Side-chain replacements in a minibinder directed at ribose 5-phosphate isomerase B

The starting design was a 91-residue minibinder modelled against ribose 5-phosphate isomerase B from a Planctomycetota bacterium. All structures and binding outcomes described here were computed, and none was measured.

Target sequence: MRPRAAEREDASAPSPPSSIPSSPTRASRTGPSETIAMGADHGGFALKRQLAEHLSARGFVVLDCGTDSEESCDYPVFARRVAEAVRDGRAAAGVVVDGAGIGSAMVVNKVPGIRAAHCHNTVEARNAREHNHAHVLTLGSGIIGATLAREIVDRFLCTPFGGGRHARRVAMIESMGGASIGEVRR

Starting design: PPPTRSDIYYMLLVSGMTSDEVLRVVVGLAAAGELSRYSENQLARILGSLEAIDEADAYDAYNPDDPPDDDEEQLELRRRGRAVLRALRAQ

This is the structural model for those sequences.
């Protein structure tokens, strides 16, 4: 058995371990692994800030997609920004807060390739990830308090995708086409 | 080579790795005695992921929508993962 202290990393430039694919291009690896995109409308602003502080304390980098005040605004703007940050590889996952959290999930689910789950307990958060590989969590600031919201976010972010039979079902969801959901009739 | 600290971060949150892939890395790190080198935040994430995997297994056993078809290697990996979870909780 080789001593851990004497073993050097790979002789080539810094690269991931053999059990993980080699580091891809700079664009696909830089920025997302610790980055959580966060958005809220005016009703979710205070809870978003509390959750951003919580995630920063846990070592995440928060990409704040707005809003930046309690002035009245339209939640679809910010839900879309979060979904796009995840889609574009600027964040690993997203969290959106509005009054009930429901409308933000609808918005995110219209962004092709991105799956959102609205959760109000930790069982839903685990299932959203483990069974459905959701990228974006949505929360209702008018429905749950900050203590429960922190627990939901923690469970969502720490739960890996289950793979296996779940992958087939996720592929079925994607083949129905999130893009086709919003298709405009002409 | 063994995973680096950056690689465990990448793997546990972002890579889209499955529960089995996460377990293989964490169990391997534990067997190599490397978990003690990670920060409190990193260990908390590892602990949270192991807890989530264990809870998902318990959920499937209680209320299966579709029974899992795990082979012997996967079942052994789950057992080793639970052993690591117990060891981390004892600290």
């Amino acid at each position: 058995m080789r001593p851990r202290a004497a073993e050097r990393e790979d002789a080539s430039a810094p690269s991931p371990p053999s059990s993980i694919p080699s580091s891809p291009t700079r664009a696909s690896r830089t920025g997302p692994s610790e980055t959580i995109a966060m958005g809220a409308d005016h009703g979710g602003f205070a809870l978003k800030r509390q959750l951003a502080e919580h995630l920063s304390a846990r070592g995440f980098v928060v990409l704040d997609c707005g809003t930046d005040s309690e002035e009245s605004c339209d939640y679809p703007v910010f839900a879309r920004r979060v979904a796009e940050a995840v889609r574009d590889g600027r964040a690993a996952a997203g969290v959106v807060v509005d009054g009930a959290g429901i409308g933000s999930a609808m918005v995110v689910n219209k962004v092709p390739g991105i799956r959102a789950a609205h959760c109000h307990n930790t069982v839903e958060a685990r299932n959203a990830r483990e069974h459905n590989h959701a990228h974006v969590l949505t929360l209702g600031s008018g429905i749950i308090g900050a203590t429960l919201a922190r627990e939901i976010v923690d469970r969502f972010l720490c739960t890996p995708f289950g793979g296996g039979r779940h992958a087939r079902r996720v592929a079925m969801i994607e083949s129905m086409g999130g893009a086709s959901i919003g298709e405009v009739r002409r | 080579p063994p995973p680096t600290r950056s690689d465990i971060y990448y793997m546990l949150l972002v890579s889209g790795m499955t529960s089995d892939e996460v377990l293989r890395v964490v169990v391997g790190l534990a067997a190599a005695g490397e978990l003690s080198r990670y920060s409190e935040n990193q260990l908390a994430r590892i602990l949270g992921s192991l807890e989530a995997i264990d809870e998902a297994d318990a959920y499937d056993a209680y209320n299966p929508d579709d029974p899992p078809d795990d082979d012997e290697e996967q079942l052994e990996l789950r057992r080793r993962g639970r052993a690591v979870l117990r060891a981390l909780r004892a600290q």

The binder's first helix met the target's loop at Pro160 and Phe161, while its second ran past the target's Arg58, Phe60 and Arg155 to Thr159. Its acidic Glu55, Asp60 and Asp66 paired with target arginines, and its N-terminal loop lay against the target's Pro17, Ile20, Ser33 and Glu34. Each variant was made from, and compared with, the best design so far, called the working design.

1. Introduced into the binder, alanine in place of Val22 and glutamine in place of Ala52 greatly compromised predicted affinity. Val22 had rested on the target's Pro160, and Ala52 on its Arg155 and Thr159. The variant could not be placed reliably. Shrinking one side chain may have removed packing, and enlarging the other may have crowded the interface.

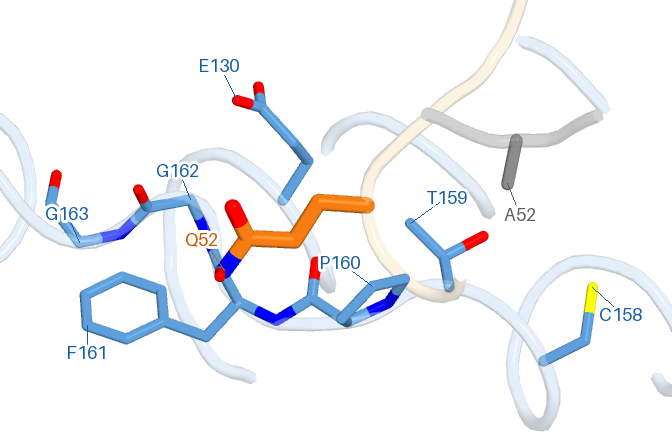
Glutamine in place of Ala52, laid onto the earlier pose near the target's Thr159 and Pro160, with the old side chain gray, the new one orange and target residues blue. Here and below, any dashes link polar atoms that lie close in one sampled model; the description keeps to bonds found in a majority of the models.

2. With isoleucine in place of Val22 and arginine in place of Gly48, the variant was predicted to underperform the working design. Val22 had packed against the target's Pro160, and the backbone of Gly48 had hydrogen-bonded to its Arg155. No dependable pose emerged, although a long cation might be unwelcome on such an arginine-rich surface.

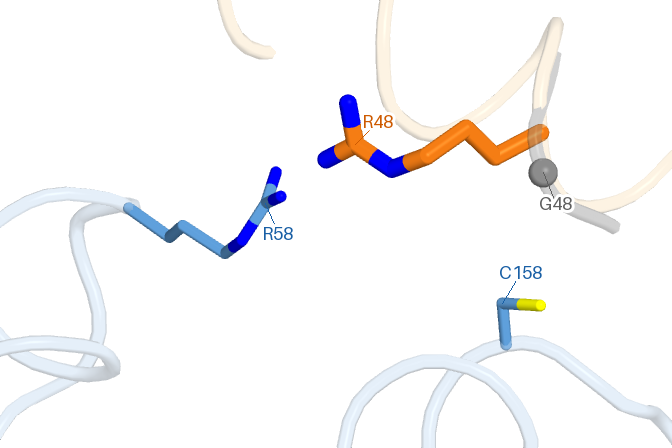
Arginine in place of Gly48, shown with the target's Arg58 and Cys158.

3. In the model, phenylalanine in place of Pro3 and arginine in place of Glu51 appeared to leave the binder much worse at binding. Pro3 had lain against the target's Pro17, and Glu51 had only grazed its Arg155. Charge reversal beside that arginine may have been unfavorable, but the pose was too uncertain to tell.

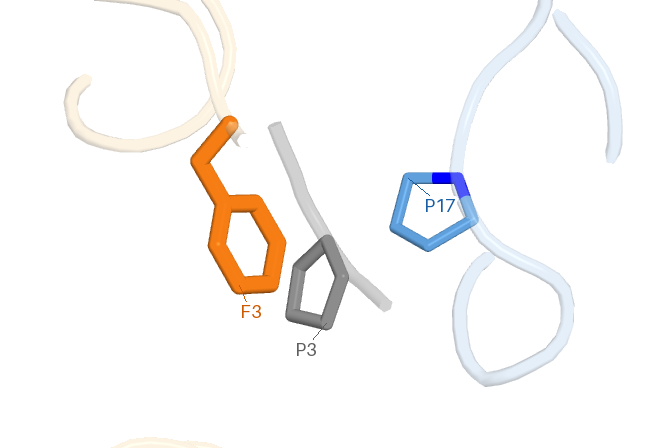
Phenylalanine in place of Pro3, laid onto the earlier pose beside the target's Pro17.

4. Tyrosine in place of Ser19, with glutamate in place of Pro68, gave a sharply reduced predicted affinity. Ser19 had shared a backbone hydrogen bond with the target's Phe161, whereas Pro68 had hardly reached its Arg165. The model settled on no clear arrangement. Backbones must approach closely to bond, which may have left little room for a ring.

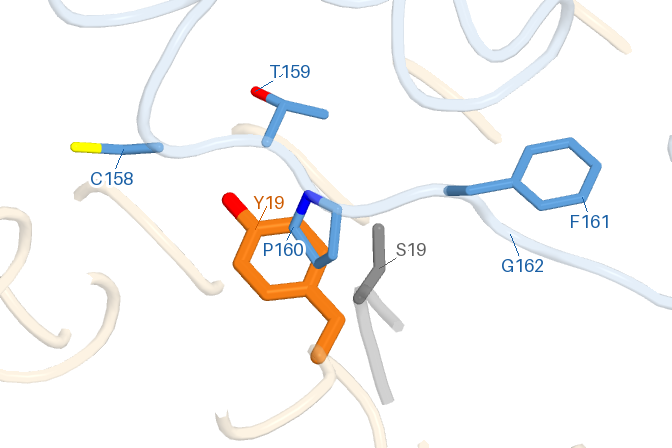
Tyrosine in place of Ser19, shown with the target's Cys158 to Gly162.

5. The variant with tyrosine in place of both Ser19 and Glu51 stood far below the working design in predicted binding. Neither the backbone bond to the target's Phe161 nor the slight contact with its Arg155 could be followed into a credible pose. A second loss with Tyr19 cast suspicion on bulk there, without isolating it.

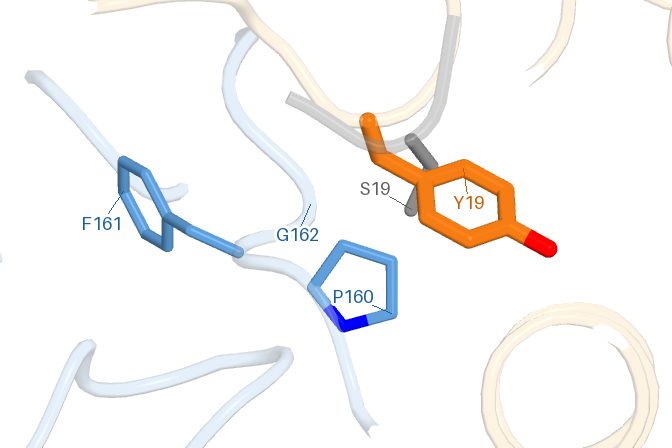
Tyrosine in place of Ser19, laid onto the earlier pose near the target's Pro160, Phe161 and Gly162.

6. Isoleucine in place of Val22 and arginine in place of the binder's Glu34 appeared to weaken modelled binding greatly. Glu34 had made no lasting contact with the target, and no reliable pose was found. The contacts did not explain the loss, though every change to Val22, which packed on the target's Pro160, had accompanied a setback.

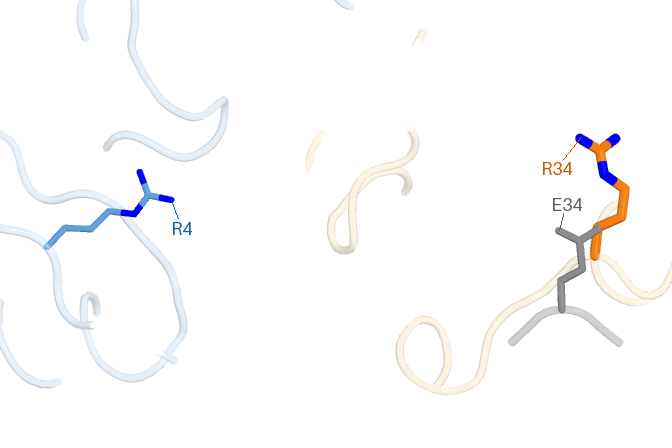
Arginine in place of the binder's Glu34, shown with the target's Arg4.

7. Introduced together, arginine in place of Tyr9 and phenylalanine in place of Arg45 greatly improved predicted affinity. Tyr9 had simply packed against the target's Glu34. In a shifted pose, Arg9 formed a salt bridge with it, touched the target's Phe60 and hydrogen-bonded to the backbone of its Arg58, as Arg45 had previously done. Phe45 kept the contact with Phe60 and extended it to the target's Leu157 and Cys158. Charge pairing and an aromatic ring on a nonpolar patch probably both helped. This variant became the working design.

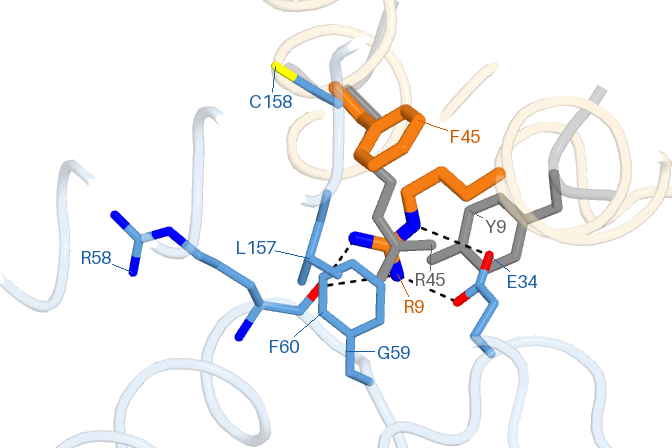
Arginine in place of Tyr9 and phenylalanine in place of Arg45, among the target's Glu34, Arg58, Phe60, Leu157 and Cys158.

8. Carrying leucine in place of Val14 and tryptophan in place of Glu51, the variant was predicted to fall far short of the working design. Val14 had by then come to rest on the target's Ala92, and Glu51 had formed a salt bridge with its Arg155. The new pose was indeterminate, but tryptophan could not have preserved that charge pair.

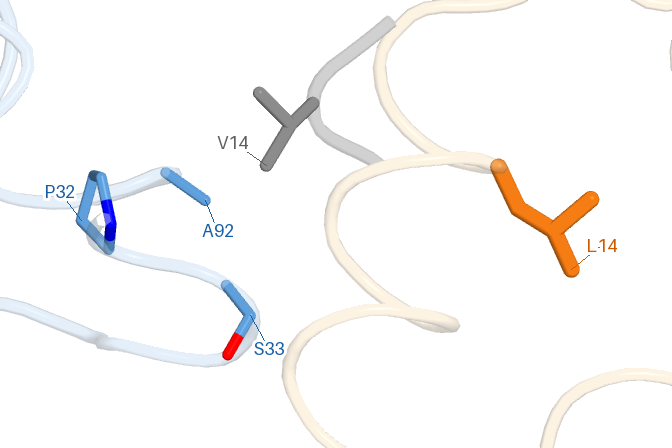
Leucine in place of Val14, laid onto the earlier pose near the target's Pro32, Ser33 and Ala92.

9. In the model, glycine in place of both Leu13 and Ala56 appeared to leave the binder better at binding. Leu13 had packed against the target's Ala92 and Leu157; Gly13 instead hydrogen-bonded through its backbone to the target's Arg129. Ala56 had rested on the target's Glu130, which Gly56 merely brushed. The pose moved, costing Arg9 its bond to the target's Arg58, and the binder's Tyr10 and Thr18 their packing. Glycine's flexibility may have allowed a better fit, though the contacts alone hardly explained the gain. Both glycines were carried forward.

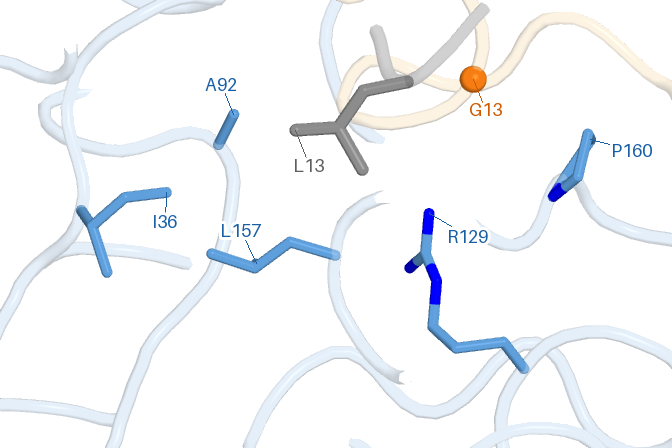
Glycine in place of Leu13, shown with the target's Ala92, Arg129 and Leu157.

10. Valine in place of Phe45 and glutamine in place of Glu55 severely compromised predicted affinity. Val45 no longer held the target's Phe60, Leu157 and Cys158. Gln55 still lay against the target's Arg126 but lacked glutamate's salt bridges to it and to Arg155. As the binder shifted, its Asn41 also lost a hydrogen bond to the backbone of the target's Ala57. The smaller side chain, the missing charge or both could have been responsible.

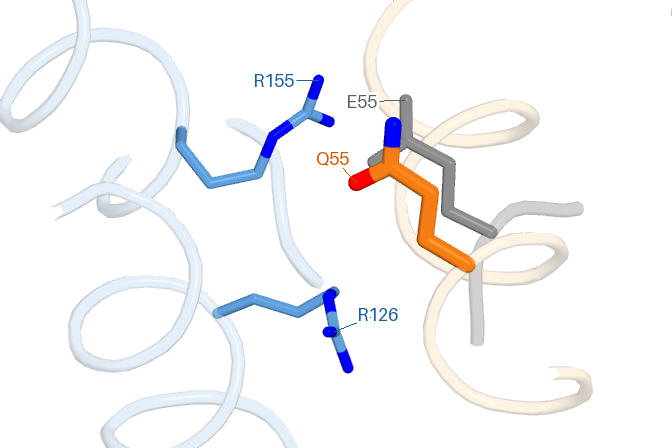
Glutamine in place of Glu55, shown with the target's Arg126 and Arg155.

11. With alanine in place of Tyr10 and phenylalanine in place of Ser15, the variant roughly matched the working design in predicted binding. Ala10 lost the tyrosine's hydrogen bond to the backbone of the target's Arg58, while Phe15 packed against the target's Ala92, which serine had scarcely reached. In the altered pose, the binder's Glu51 regained its salt bridge with the target's Arg155. Gains and losses may have cancelled, and neither replacement was kept.

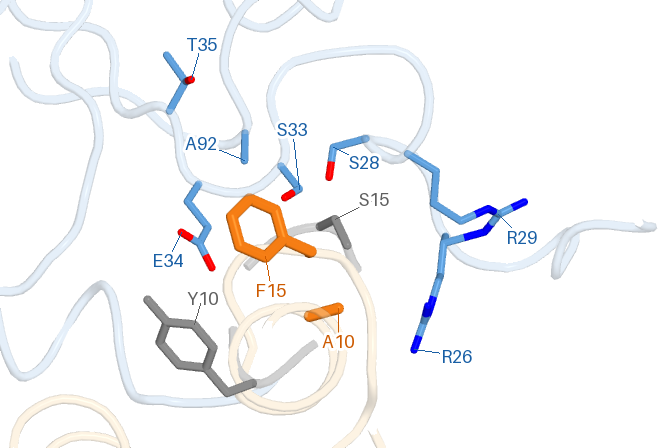
Phenylalanine in place of Ser15 and alanine in place of Tyr10, near the target's Arg29, Ser33, Glu34 and Ala92.

12. Isoleucine in place of Gly48 and valine in place of Ile53 appeared to make modelled binding much weaker. Val53 kept the contact with the target's Pro160, and Ile48 packed against its Asp154 and Cys158, where glycine had made little contact. However, the binder moved, drawing Phe45 from the target's Leu157 toward Arg58 and separating Ala52 from the target's Arg155. Despite new packing by the binder's Arg9 and Tyr10, the side chain at 48 may have wedged the helix out of position.

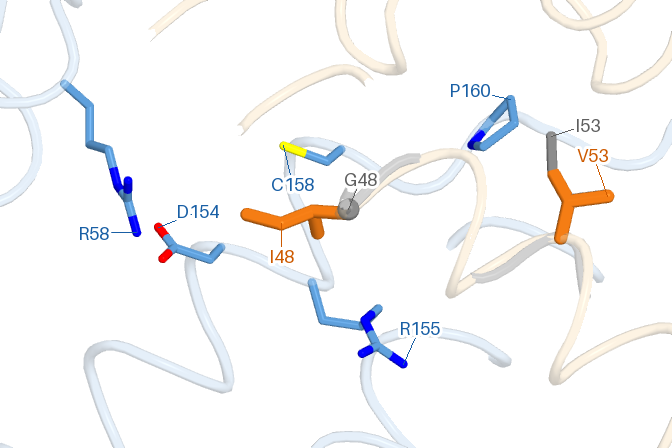
Isoleucine in place of Gly48 and valine in place of Ile53, with the old binder laid onto the new pose near the target's Asp154, Cys158 and Pro160.

13. Serine in place of Arg9, with glutamate in place of Ala52, lowered predicted affinity. Arg9 had been packing against the target's Pro24 and Arg29 and hydrogen-bonding to its Ser33; serine made only glancing contacts. Glu52 retained alanine's packing and formed salt bridges with the target's Arg126 and Arg155, but the binder's Glu55 lost its own bridge to Arg155 as the pose shifted. The new acid may have competed with the existing one.

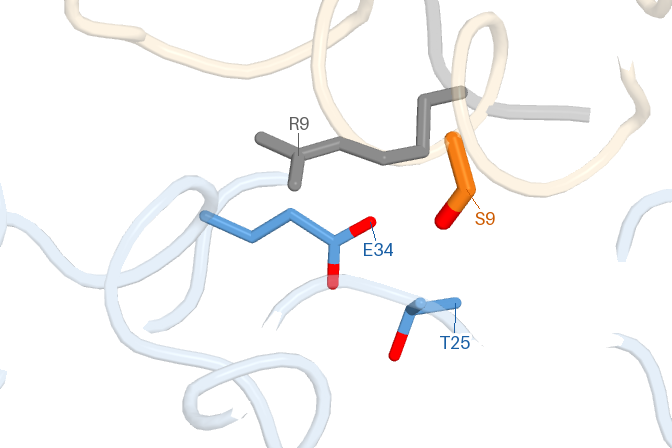
Serine in place of Arg9, with the old binder laid onto the new pose near the target's Thr25 and Glu34.

14. The variant with glutamate in place of Gly48 and leucine in place of Glu55 was predicted to underperform the working design by a wide margin. Glu48 paired with the target's Arg58 and packed on its Cys158, but Leu55 gave up the salt bridges to the target's Arg126 and Arg155. The binder shifted, parting its Asn41 from the target's Ala57 and its Ala52 from Arg155. Both changes echoed earlier losses, suggesting a need for little bulk at 48, an acid at 55, or both.

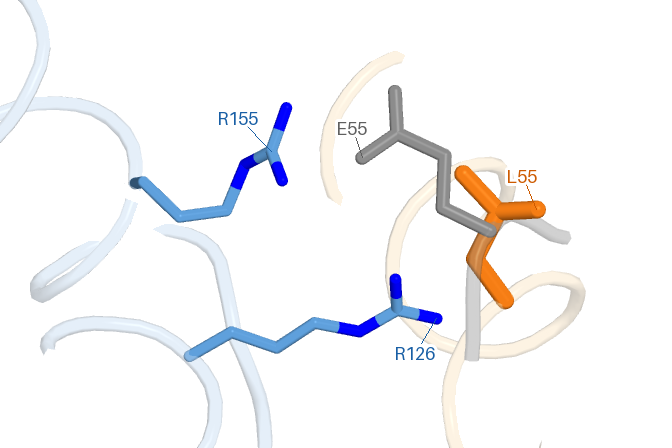
Leucine in place of Glu55, shown with the target's Arg126 and Arg155.

15. In the model, leucine in place of Ser19 and lysine in place of Glu51 appeared to leave the binder far worse at binding. Ser19 had kept its backbone bond to the target's Phe161, and Glu51 had lain at the fringe of its Arg155. No trustworthy pose resulted. Crowding at 19 and loss of the acid at 51 were each consistent with earlier variants.

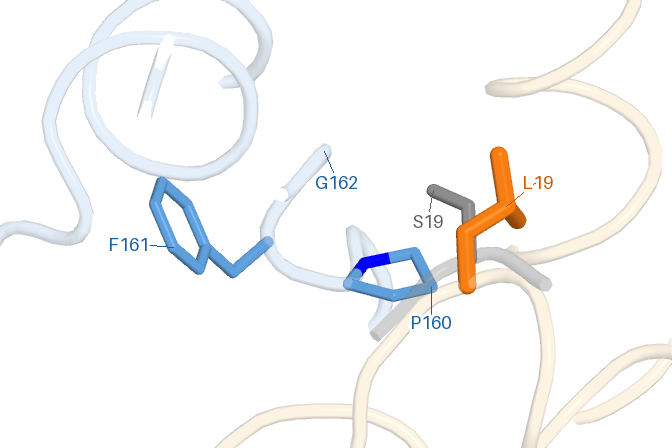
Leucine in place of Ser19, laid onto the earlier pose near the target's Pro160, Phe161 and Gly162.

16. Introduced into the binder, arginine in place of Met17 and lysine in place of Pro67 approximately conserved predicted affinity. Where methionine had made only slight contact, Arg17 packed on the target's Pro160 and hydrogen-bonded to the backbone at its Cys158 and Phe161. Lys67, like proline, only skirted the target's Arg165. The shifted pose added contacts for the binder's Val14 and Gln42 but broke the bond from Gly13 to the target's Arg129, perhaps offsetting the gains. Neither replacement was kept.

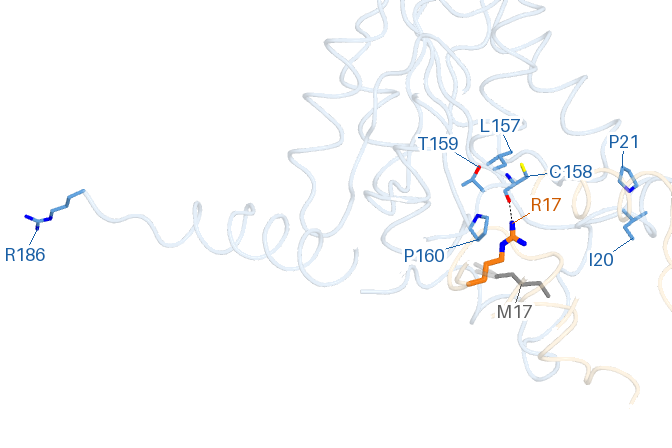
Arginine in place of Met17, shown with the target's Leu157, Cys158, Thr159 and Pro160.

The best design overall was variant 9, carrying Arg9, Gly13, Phe45 and Gly56. It was predicted to bind far better than the starting design, and its interface was modelled with confidence.

Final design: PPPTRSDIRYMLGVSGMTSDEVLRVVVGLAAAGELSRYSENQLAFILGSLEAIDEGDAYDAYNPDDPPDDDEEQLELRRRGRAVLRALRAQ

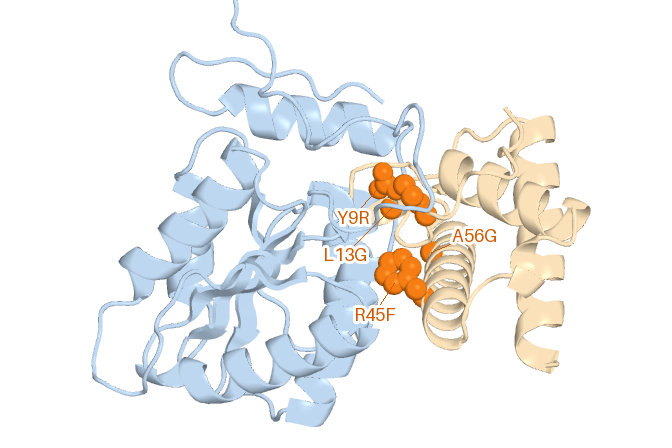
The final complex, with the target pale blue, the binder pale orange and the side chains that differ from the start as orange spheres.

Because replacements were always paired, the preferences of single positions remained inferences. The predictions favored an aromatic side chain at binder position 45, covering the target's Phe60, Leu157 and Cys158, and an arginine at 9, reaching its Pro24, Arg29 and Ser33. They favored an acid at 55, facing the target's Arg126 and Arg155, and glycines at 13 and 56 as a pair. Around the target's Arg155 to Phe161, they favored a close fit, with small residues at binder positions 19, 48 and 52, and with Val22 and Ile53 against the target's Pro160. The binder's Asp60 and Asp66, paired with the target's Arg165 and, for Asp66, Arg169, also supported the modelled interface but were never varied.

The predictions argued against added bulk at 19, 48 or 52, resizing Val22, a neutral residue at 55, and basic or aromatic residues at 51. Extra packing or salt bridges brought no predicted benefit when established contacts were lost in exchange.